# Designing a minibinder against a DUF6573 family protein

Our target is a DUF6573 family protein from Actinomycetes, with this sequence: MSDTDDLLARIEDDLSVSADAMRSVPLDEAPEEPAAEADPFGPLIHAYTRADAIRDGALVQVEEGIAGEAGFRVPVALTQAAWLDCVAWSDEDNRQTYQDQSGRLWDVLFMSRVAAARQAGANRVSVELYRVPKDGRSQAPKLARLVCVIGPGDNGEPVVTIMQPDED

The site we care about brings together a helical stretch near its N-terminus, a later helix, and neighboring strand and loop residues. It offers a mixture of hydrophobic and charged side chains.

We begin with a 72-residue minibinder that the model cannot place on the target with confidence: GKSNYEIMKEEQKEEAEKLIDEVIELLKEISPKLQKMAIEYKKEFQKLKGPYSFILEQKLMLERIKKGLESQ

The predicted pose of the binder on its target:
């Protein structure tokens, strides 16, 4: 096969994968059943839970509608740092350039699903995406790196957390 | 609910549509053999509501490929 034919085949393969990524959810492995709340060591200082993190704003829970549209069948949250870097965009931020917060969120979710498909079976998935940095001056997207982590929630159910690479 | 593409603000929709058109033109410029793929790409991303970041990634990849071919 010529180098040109190899290149064209690569292009066709790369472009066709996006639809398949939307259909596949490699996250159907459930963690073990939630343990009974009993602790053999008796009462302990309450551990900081995922529910606590969402209540406190350290995690931003993604609405089920958009997460489901992106193909996630489990709860999804972003860390505050990932949210602020890649998603949050107020009307004030439009002085820098026009962006849409829901579109920025969609990019994060979609690129996480693409990355999961490319790294099938991994519980810790490196994600790359392009977003306009919230820096008061950038007009064009720049590369950002995130990590998509699949693990147990407070009740042992599978959940997804999307974070900056140095947060886990 | 509605697709993410349908709930995007009008400004973001216009930018995504421009980016899709740029990908299509790059495909045609790289090779006439990719004309069918360019048509399918447009249908796919209109229907799938492809995200800006993914479309941009594909554009950047195609630009590098095109530049590499021109330097041969």
């Amino acid at each position: 096969m010529s180098d040109t034919d190899d290149l064209l085949a690569r292009i066709e393969d790369d472009l066709s994968v996006s639809a398949d990524a939307m259909r596949s959810v490699p996250l159907d492995e459930a963690p073990e059943e939630p343990a009974a709340e009993a602790d053999p060591f008796g009462p302990l200082i309450h551990a900081y839970t995922r529910a606590d993190a969402i209540r406190d704003g350290a995690l931003v829970q993604v609405e089920e509608g958009i997460a489901g549209e992106a193909g996630f069948r489990v709860p999804v949250a972003l860390t505050q740092a990932a949210w602020l870097d890649c998603v949050a965009w107020s009307d004030e931020d439009n002085r820098q350039t026009y962006q849409d917060q829901s579109g920025r969120l969609w990019d994060v979710l979609f690129m996480s699903r693409v990355a999961a498909a490319r790294q099938a079976g991994a519980n810790r998935v490196s994600v790359e995406l392009y977003r306009v940095p919230k820096d008061g001056r950038s007009q064009a997207p720049k590369l950002a790196r995130l990590v998509c982590v699949i693990g147990p929630g407070d009740n042992g159910e599978p959940v997804v957390t999307i974070m900056q690479p140095d947060e886990d | 609910g509605k697709s993410n593409y349908e709930i995007m603000k009008e400004e973001q929709k216009e930018e995504a549509e421009k980016l899709i058109d740029e990908v299509i033109e790059l495909l045609k410029e790289i090779s006439p053999k990719l004309q069918k793929m360019a048509i399918e790409y447009k249908k796919e991303f209109q229907k799938l509501k492809g995200p800006y970041s993914f479309i941009l990634e594909q554009k950047l990849m195609l630009e590098r490929i095109k530049k590499g071919l021109e330097s041969q």

Keep in mind that every structure and binding effect here is computed, and none has been tested experimentally.

## Trial 1: G50M

Let's start in a binder loop, where G50M gives Gly50 a long, nonpolar side chain. Without a reliable starting pose, we can't say what the glycine touches. The variant looks like a better binder than the starting design in the model, and becomes the running best. A pose now emerges, with Met50 grazing the target's Phe110. That contact is small, so stiffening of the loop may also contribute.

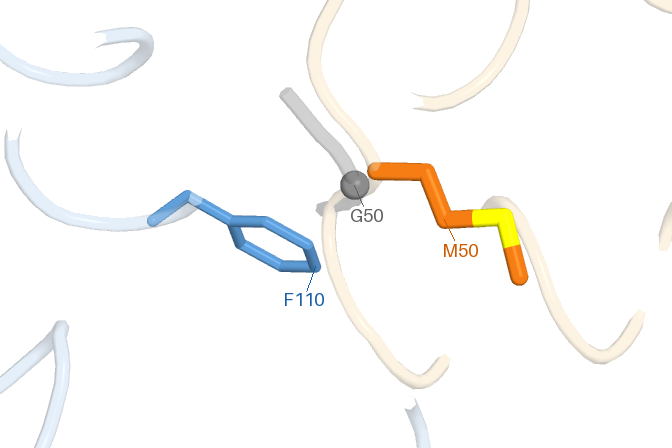
G50M beside target Phe110, with the old side chain in gray, the new in orange and the target in blue. In every panel, a dashed line is a polar contact in that particular model; the text counts only contacts that most of the models share.

## Trial 2: Q12V/P51A/M61L

Now three binder mutations together. Gln12 in helix 1 has no steady contact, loop residue Pro51 rests on target Asp107 and Phe110, and Met61 in helix 3 brushes target Ile11 and Asp14. The predicted effect of Q12V/P51A/M61L is strongly unfavorable, so we drop it. No reliable pose remains. Losing proline's rigid ring is a plausible cause, but we can't separate the three.

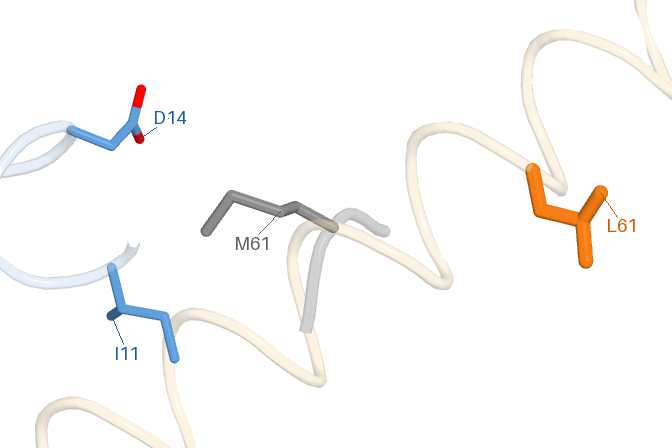
M61L near target Ile11 and Asp14, with the variant overlaid on the earlier pose.

## Trial 3: N4Y/E29K/L48N

The binder's Asn4 and Glu29, both in helix 1, make no steady contact, while loop residue Leu48 lies against target Ala19. Per the model, N4Y/E29K/L48N probably boosts affinity a great deal, and we carry all three forward with G50M.

The pose shifts. Tyr4 forms a backbone-to-backbone hydrogen bond with target Tyr98, Asn48 meets target Met22, and Lys29 has no steady partner. Binder Ser3 and Tyr5 also settle onto the target, while binder Lys33 gives up target Asp5 and Leu8, and binder Lys49 loses its backbone hydrogen bond to target Trp106. The binder's N-terminus seems to supply an extra anchor, though no single mutation can take the credit.

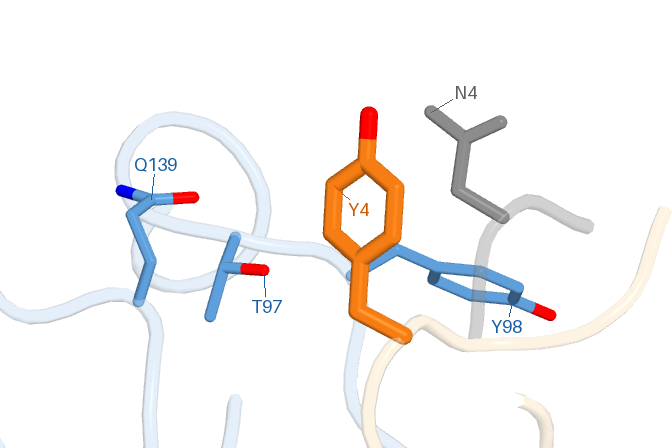
N4Y with target Thr97, Tyr98 and Gln139, the old binder overlaid on the new pose.

## Trial 4: S3Y/E44S/M61V

In the binder's opening loop, Ser3 lies against target Tyr98 and Gln99. Glu44 in helix 2 forms a salt bridge with target Arg23, and Met61 contacts target Asp14 and Ser18. S3Y/E44S/M61V yields a binder predicted to grip far less firmly than the running best.

Tyr3 only skims Tyr98, the shorter Ser44 and Val61 lose their contacts, and the backbone hydrogen bonds from binder Tyr4 and Ser53 disappear. Added bulk at one position and lost reach at two may all contribute.

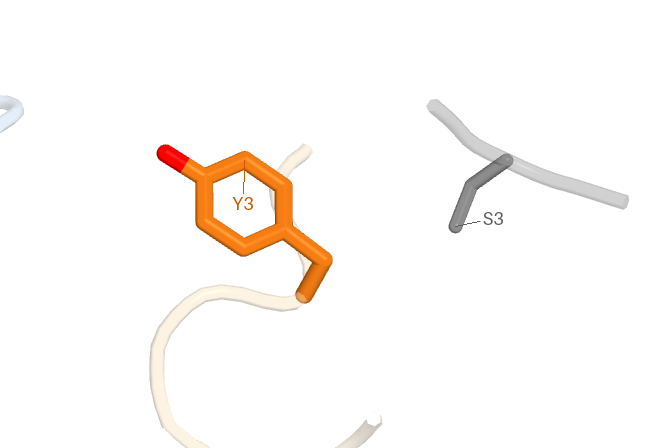
S3Y, with the old binder overlaid on the new pose and no target residue near enough to draw.

## Trial 5: Y5F/S53A/F54L

Binder Tyr5 touches target Gly103 and hydrogen-bonds to Asp107. In helix 3, Ser53 hydrogen-bonds to the target's Asp107 and Tyr130 backbone, while Phe54 nestles among target Ala21, Met22, Phe110, Met111 and Val114. The modeled Y5F/S53A/F54L variant looks like a much worse binder than the running best, and has no dependable pose. It removes two hydrogen-bonding hydroxyls and a well-packed aromatic ring, any of which could matter.

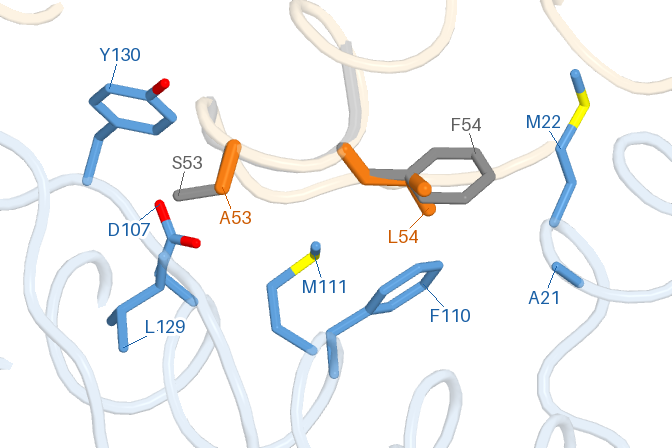
F54L and S53A overlaid on the earlier pose, among target residues including Met22, Asp107, Phe110 and Tyr130.

## Trial 6: F45K

Phe45, in the binder's helix 2, leans on target Met22. The computed effect of F45K on binding is strongly unfavorable. The model can no longer place the binder reliably. Aromatic rings pair well with methionine, so a charged side chain probably suits this nonpolar spot poorly.

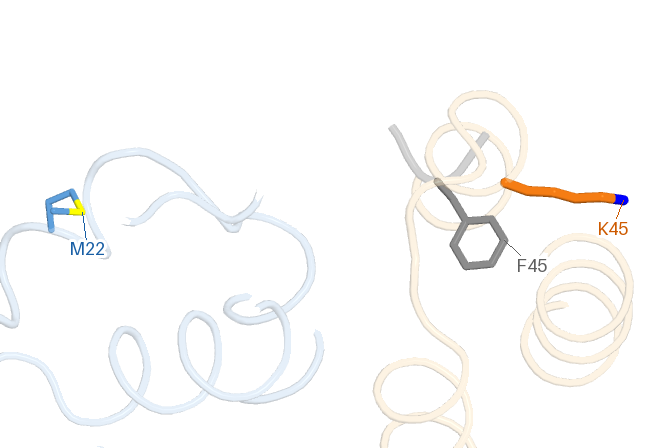
F45K beside target Met22.

## Trial 7: S31Q

Ser31 sits in the loop between binder helices 1 and 2, just grazing target Leu8. Per the model, S31Q probably lowers affinity sharply, and no trustworthy pose survives. So light a contact doesn't explain that. Perhaps serine's small, polar side chain helps shape the turn.

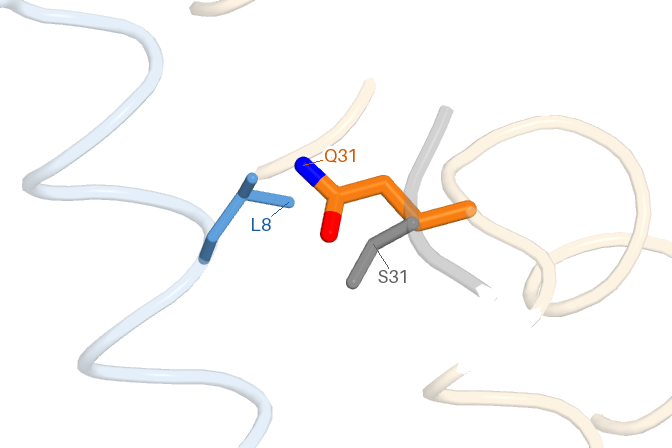
S31Q near target Leu8, with the variant overlaid on the earlier pose.

## Trial 8: K49P

The binder's loop residue Lys49 lightly touches target Trp106 and Phe110. K49P yields a binder expected to grip about as firmly as the running best, so we keep lysine. Pro49 still brushes Phe110. Elsewhere, binder Tyr5 trades target Gly103 for Gln99, which binder Ser3 releases. The lysine side chain apparently adds little here.

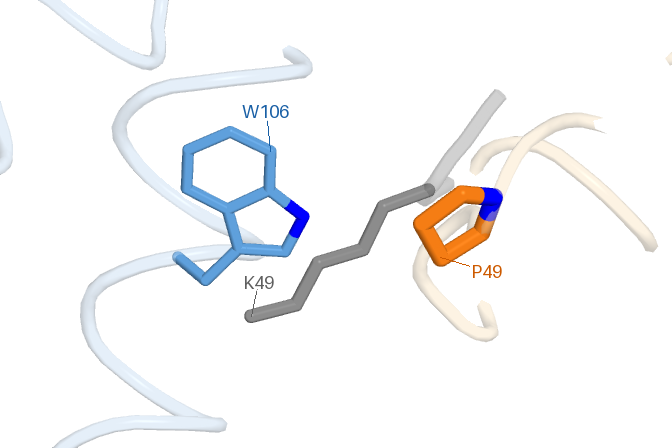
K49P beside target Trp106.

## Trial 9: S31A

Back to binder Ser31 and its glancing contact with target Leu8, this time with alanine. In the model, S31A looks like a much worse binder than the running best.

Ala31 still grazes Leu8, but the pose shifts. Binder Leu62 and Ile65 pick up target Ile11 and Leu7, respectively, while binder Ser3 and Tyr4 lose their packing and hydrogen bond with target Tyr98. Both a larger and a smaller residue fare badly, suggesting that serine's hydroxyl helps set the turn's geometry.

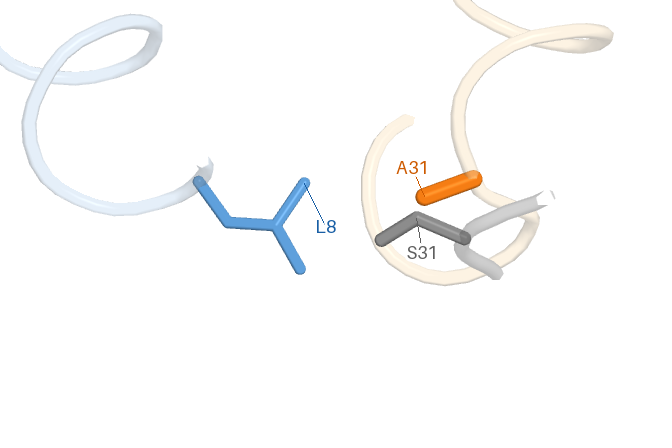
S31A near target Leu8, with the old binder overlaid on the new pose.

## Trial 10: L34T/F45D/F54I

Binder Leu34, in helix 2, lies against target Leu8, Ile11 and Glu12, while Phe45 and Phe54 both contact target Met22. For L34T/F45D/F54I, the predicted effect is heavily unfavorable, with no reliable pose. Three hydrophobic side chains shrink, two turning polar or charged. Given F45K, the charge at position 45 might be enough by itself.

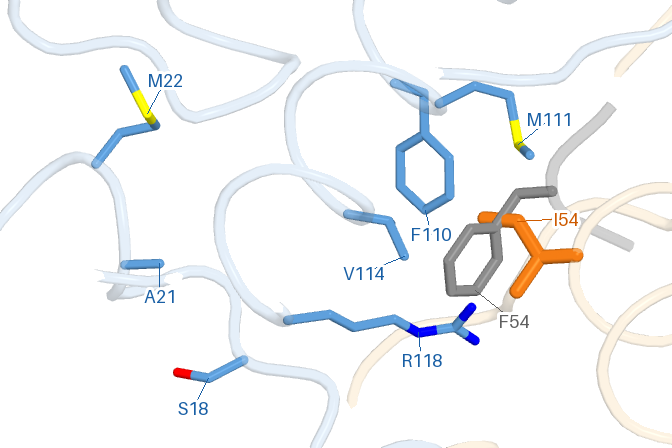
F54I among target residues including Ala21, Met22, Phe110, Met111 and Val114.

## Trial 11: S53I

Here binder Ser53 changes alone. Besides hydrogen-bonding to target Asp107 and Tyr130, it fits against Met111 and Leu129. Per the model, S53I probably lowers affinity substantially.

Ile53 contacts target Met111, Glu128 and Tyr130 but makes none of those hydrogen bonds, and several of the binder's N-terminal contacts go too. This position seems to need a small polar group that extra hydrophobic bulk can't replace.

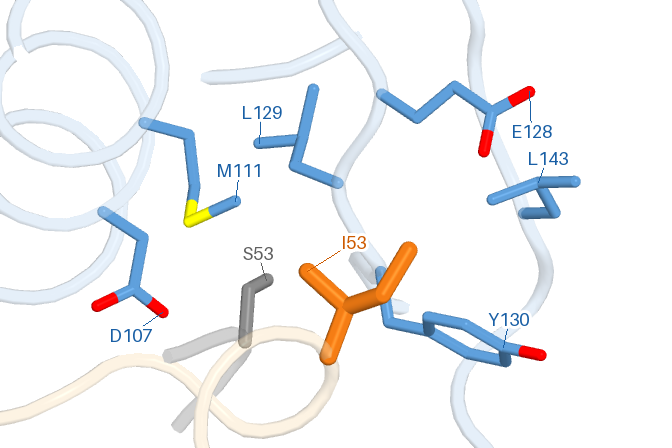
S53I with target Asp107, Met111, Glu128, Leu129, Tyr130 and Leu143.

## Trial 12: L56M

Leu56, in binder helix 3, rests on target Tyr130. L56M yields a binder predicted to hold on about as firmly as the running best, and leucine stays. Met56 meets the same tyrosine, so either nonpolar side chain seems able to cover it.

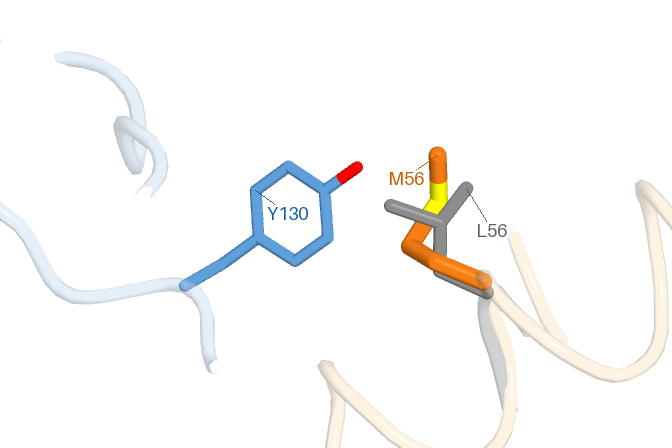
L56M beside target Tyr130.

## Trial 13: S31Q/E44Q/I65L

On the binder, Ser31 grazes target Leu8, Glu44 pairs with target Arg23, and Ile65 in helix 3 contacts target Ile11. The modeled S31Q/E44Q/I65L variant looks like a far worse binder than the running best.

In a shifted pose, Gln31 skims target Asp5, Gln44 skims target Ala19, and Leu65 meets target Thr4 and Leu8. The salt bridge is gone, as is binder Tyr4's backbone hydrogen bond. Since S31Q is damaging alone, we can't tell what the other two cost.

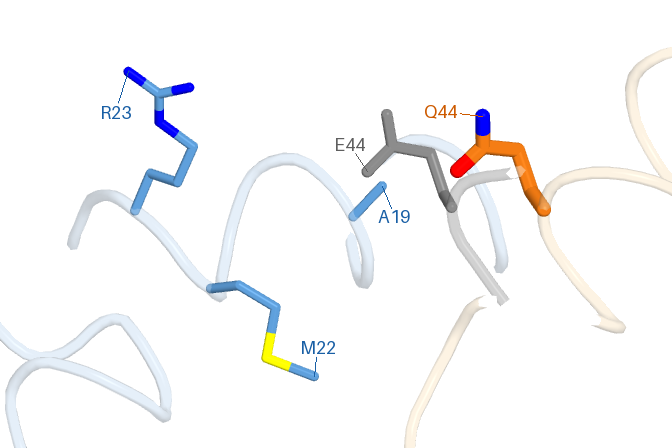
E44Q with target Ala19, Met22 and Arg23.

## Trial 14: E57T

Glu57, in binder helix 3, forms a salt bridge with target Arg118. The computed effect of E57T is strongly unfavorable, and the pose becomes uncertain. Threonine is short and uncharged, so the lost ion pair is the likely reason, although its weaker preference for helices could add to it.

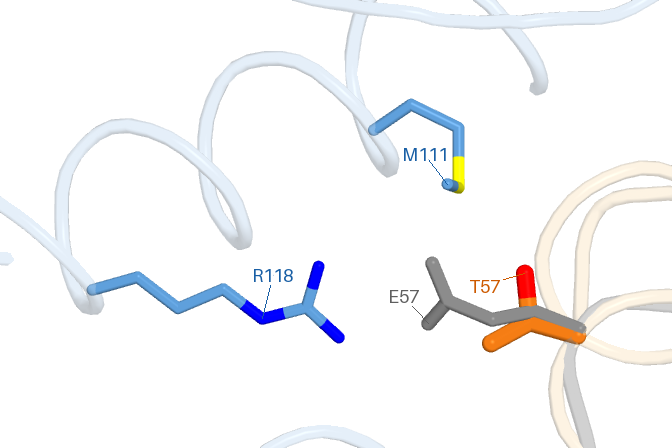
E57T near target Met111 and Arg118, with the variant overlaid on the earlier pose.

## Trial 15: M8F

Met8, in binder helix 1, just reaches target Pro141. Per the model, M8F probably leaves affinity about where it is, so we keep methionine. Phe8 lies against target Ala140 and Pro141, but more contact at this apparently peripheral spot brings no clear predicted gain.

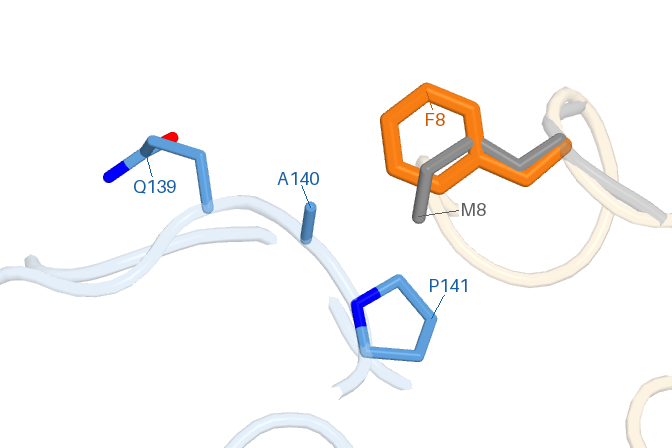
M8F with target Gln139, Ala140 and Pro141.

## Trial 16: Y5H/P51G/F54V

Binder Tyr5 hydrogen-bonds to target Asp107, Pro51 rests on target Trp106, Asp107 and Phe110, and Phe54 fills the hydrophobic patch around target Met111. Y5H/P51G/F54V yields a binder expected to grip much less firmly than the running best. It has no dependable pose. A looser loop, an underfilled patch and a lost hydrogen bond are all possible causes.

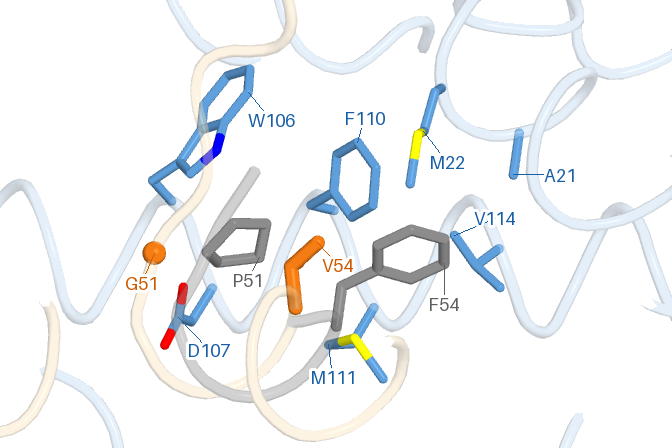
F54V and P51G among target residues including Met22, Trp106, Asp107, Phe110 and Met111.

## Trial 17: K33R/F54I/E57R

Binder Lys33, in helix 2, forms a salt bridge with target Glu12, Phe54 occupies its hydrophobic patch, and Glu57 pairs with target Arg118. In the model, K33R/F54I/E57R looks like a much worse binder than the running best, and cannot be placed reliably. Arg57 would face another positive charge, so repulsion is plausible, but the other mutations may share the blame.

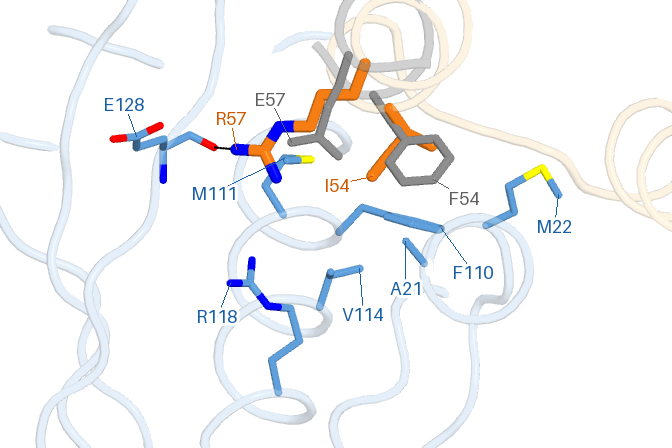
F54I and E57R among target residues including Met22, Phe110, Val114 and Arg118.

## What this target wants from a binder

The best design overall comes from trial 3. It carries N4Y/E29K/L48N/G50M, has a confidently modeled interface, and is predicted to bind far better than the start.

Here is its sequence: GKSYYEIMKEEQKEEAEKLIDEVIELLKKISPKLQKMAIEYKKEFQKNKMPYSFILEQKLMLERIKKGLESQ

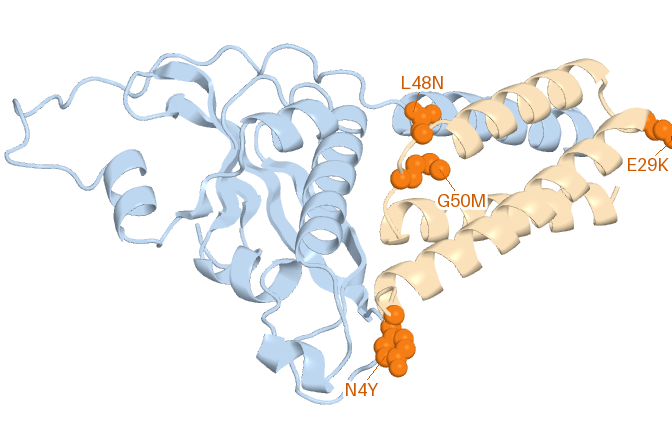
The final complex, with the target in pale blue, the binder in pale orange and the side chains that differ from the start as orange spheres.

So what do the predictions favor? First, a hydrophobic center: binder Phe45 and Met50 against target Met22, Pro51 against target Trp106 and Phe110, and Phe54 between target Met22 and Met111. Positions 45 and 50 are supported by single mutations, while 51 and 54 change only alongside others.

Second, they favor well-matched polar groups, especially a small hydroxyl at binder position 53 for target Asp107 and Tyr130, and an acid at 57 for target Arg118. Binder Lys33 and Glu44 add salt bridges whose separate value is untested.

Third, they favor keeping the binder's N-terminus against target Tyr98, and serine in the turn at binder position 31, however little of the target it touches.

Binder positions 8, 49 and 56 tolerate the substitutions tried, with no clear predicted benefit. What the predictions warn against is a charge at 45, hydrophobic bulk at 53, losing the acid at 57, replacing Ser31, or trimming several central side chains at once.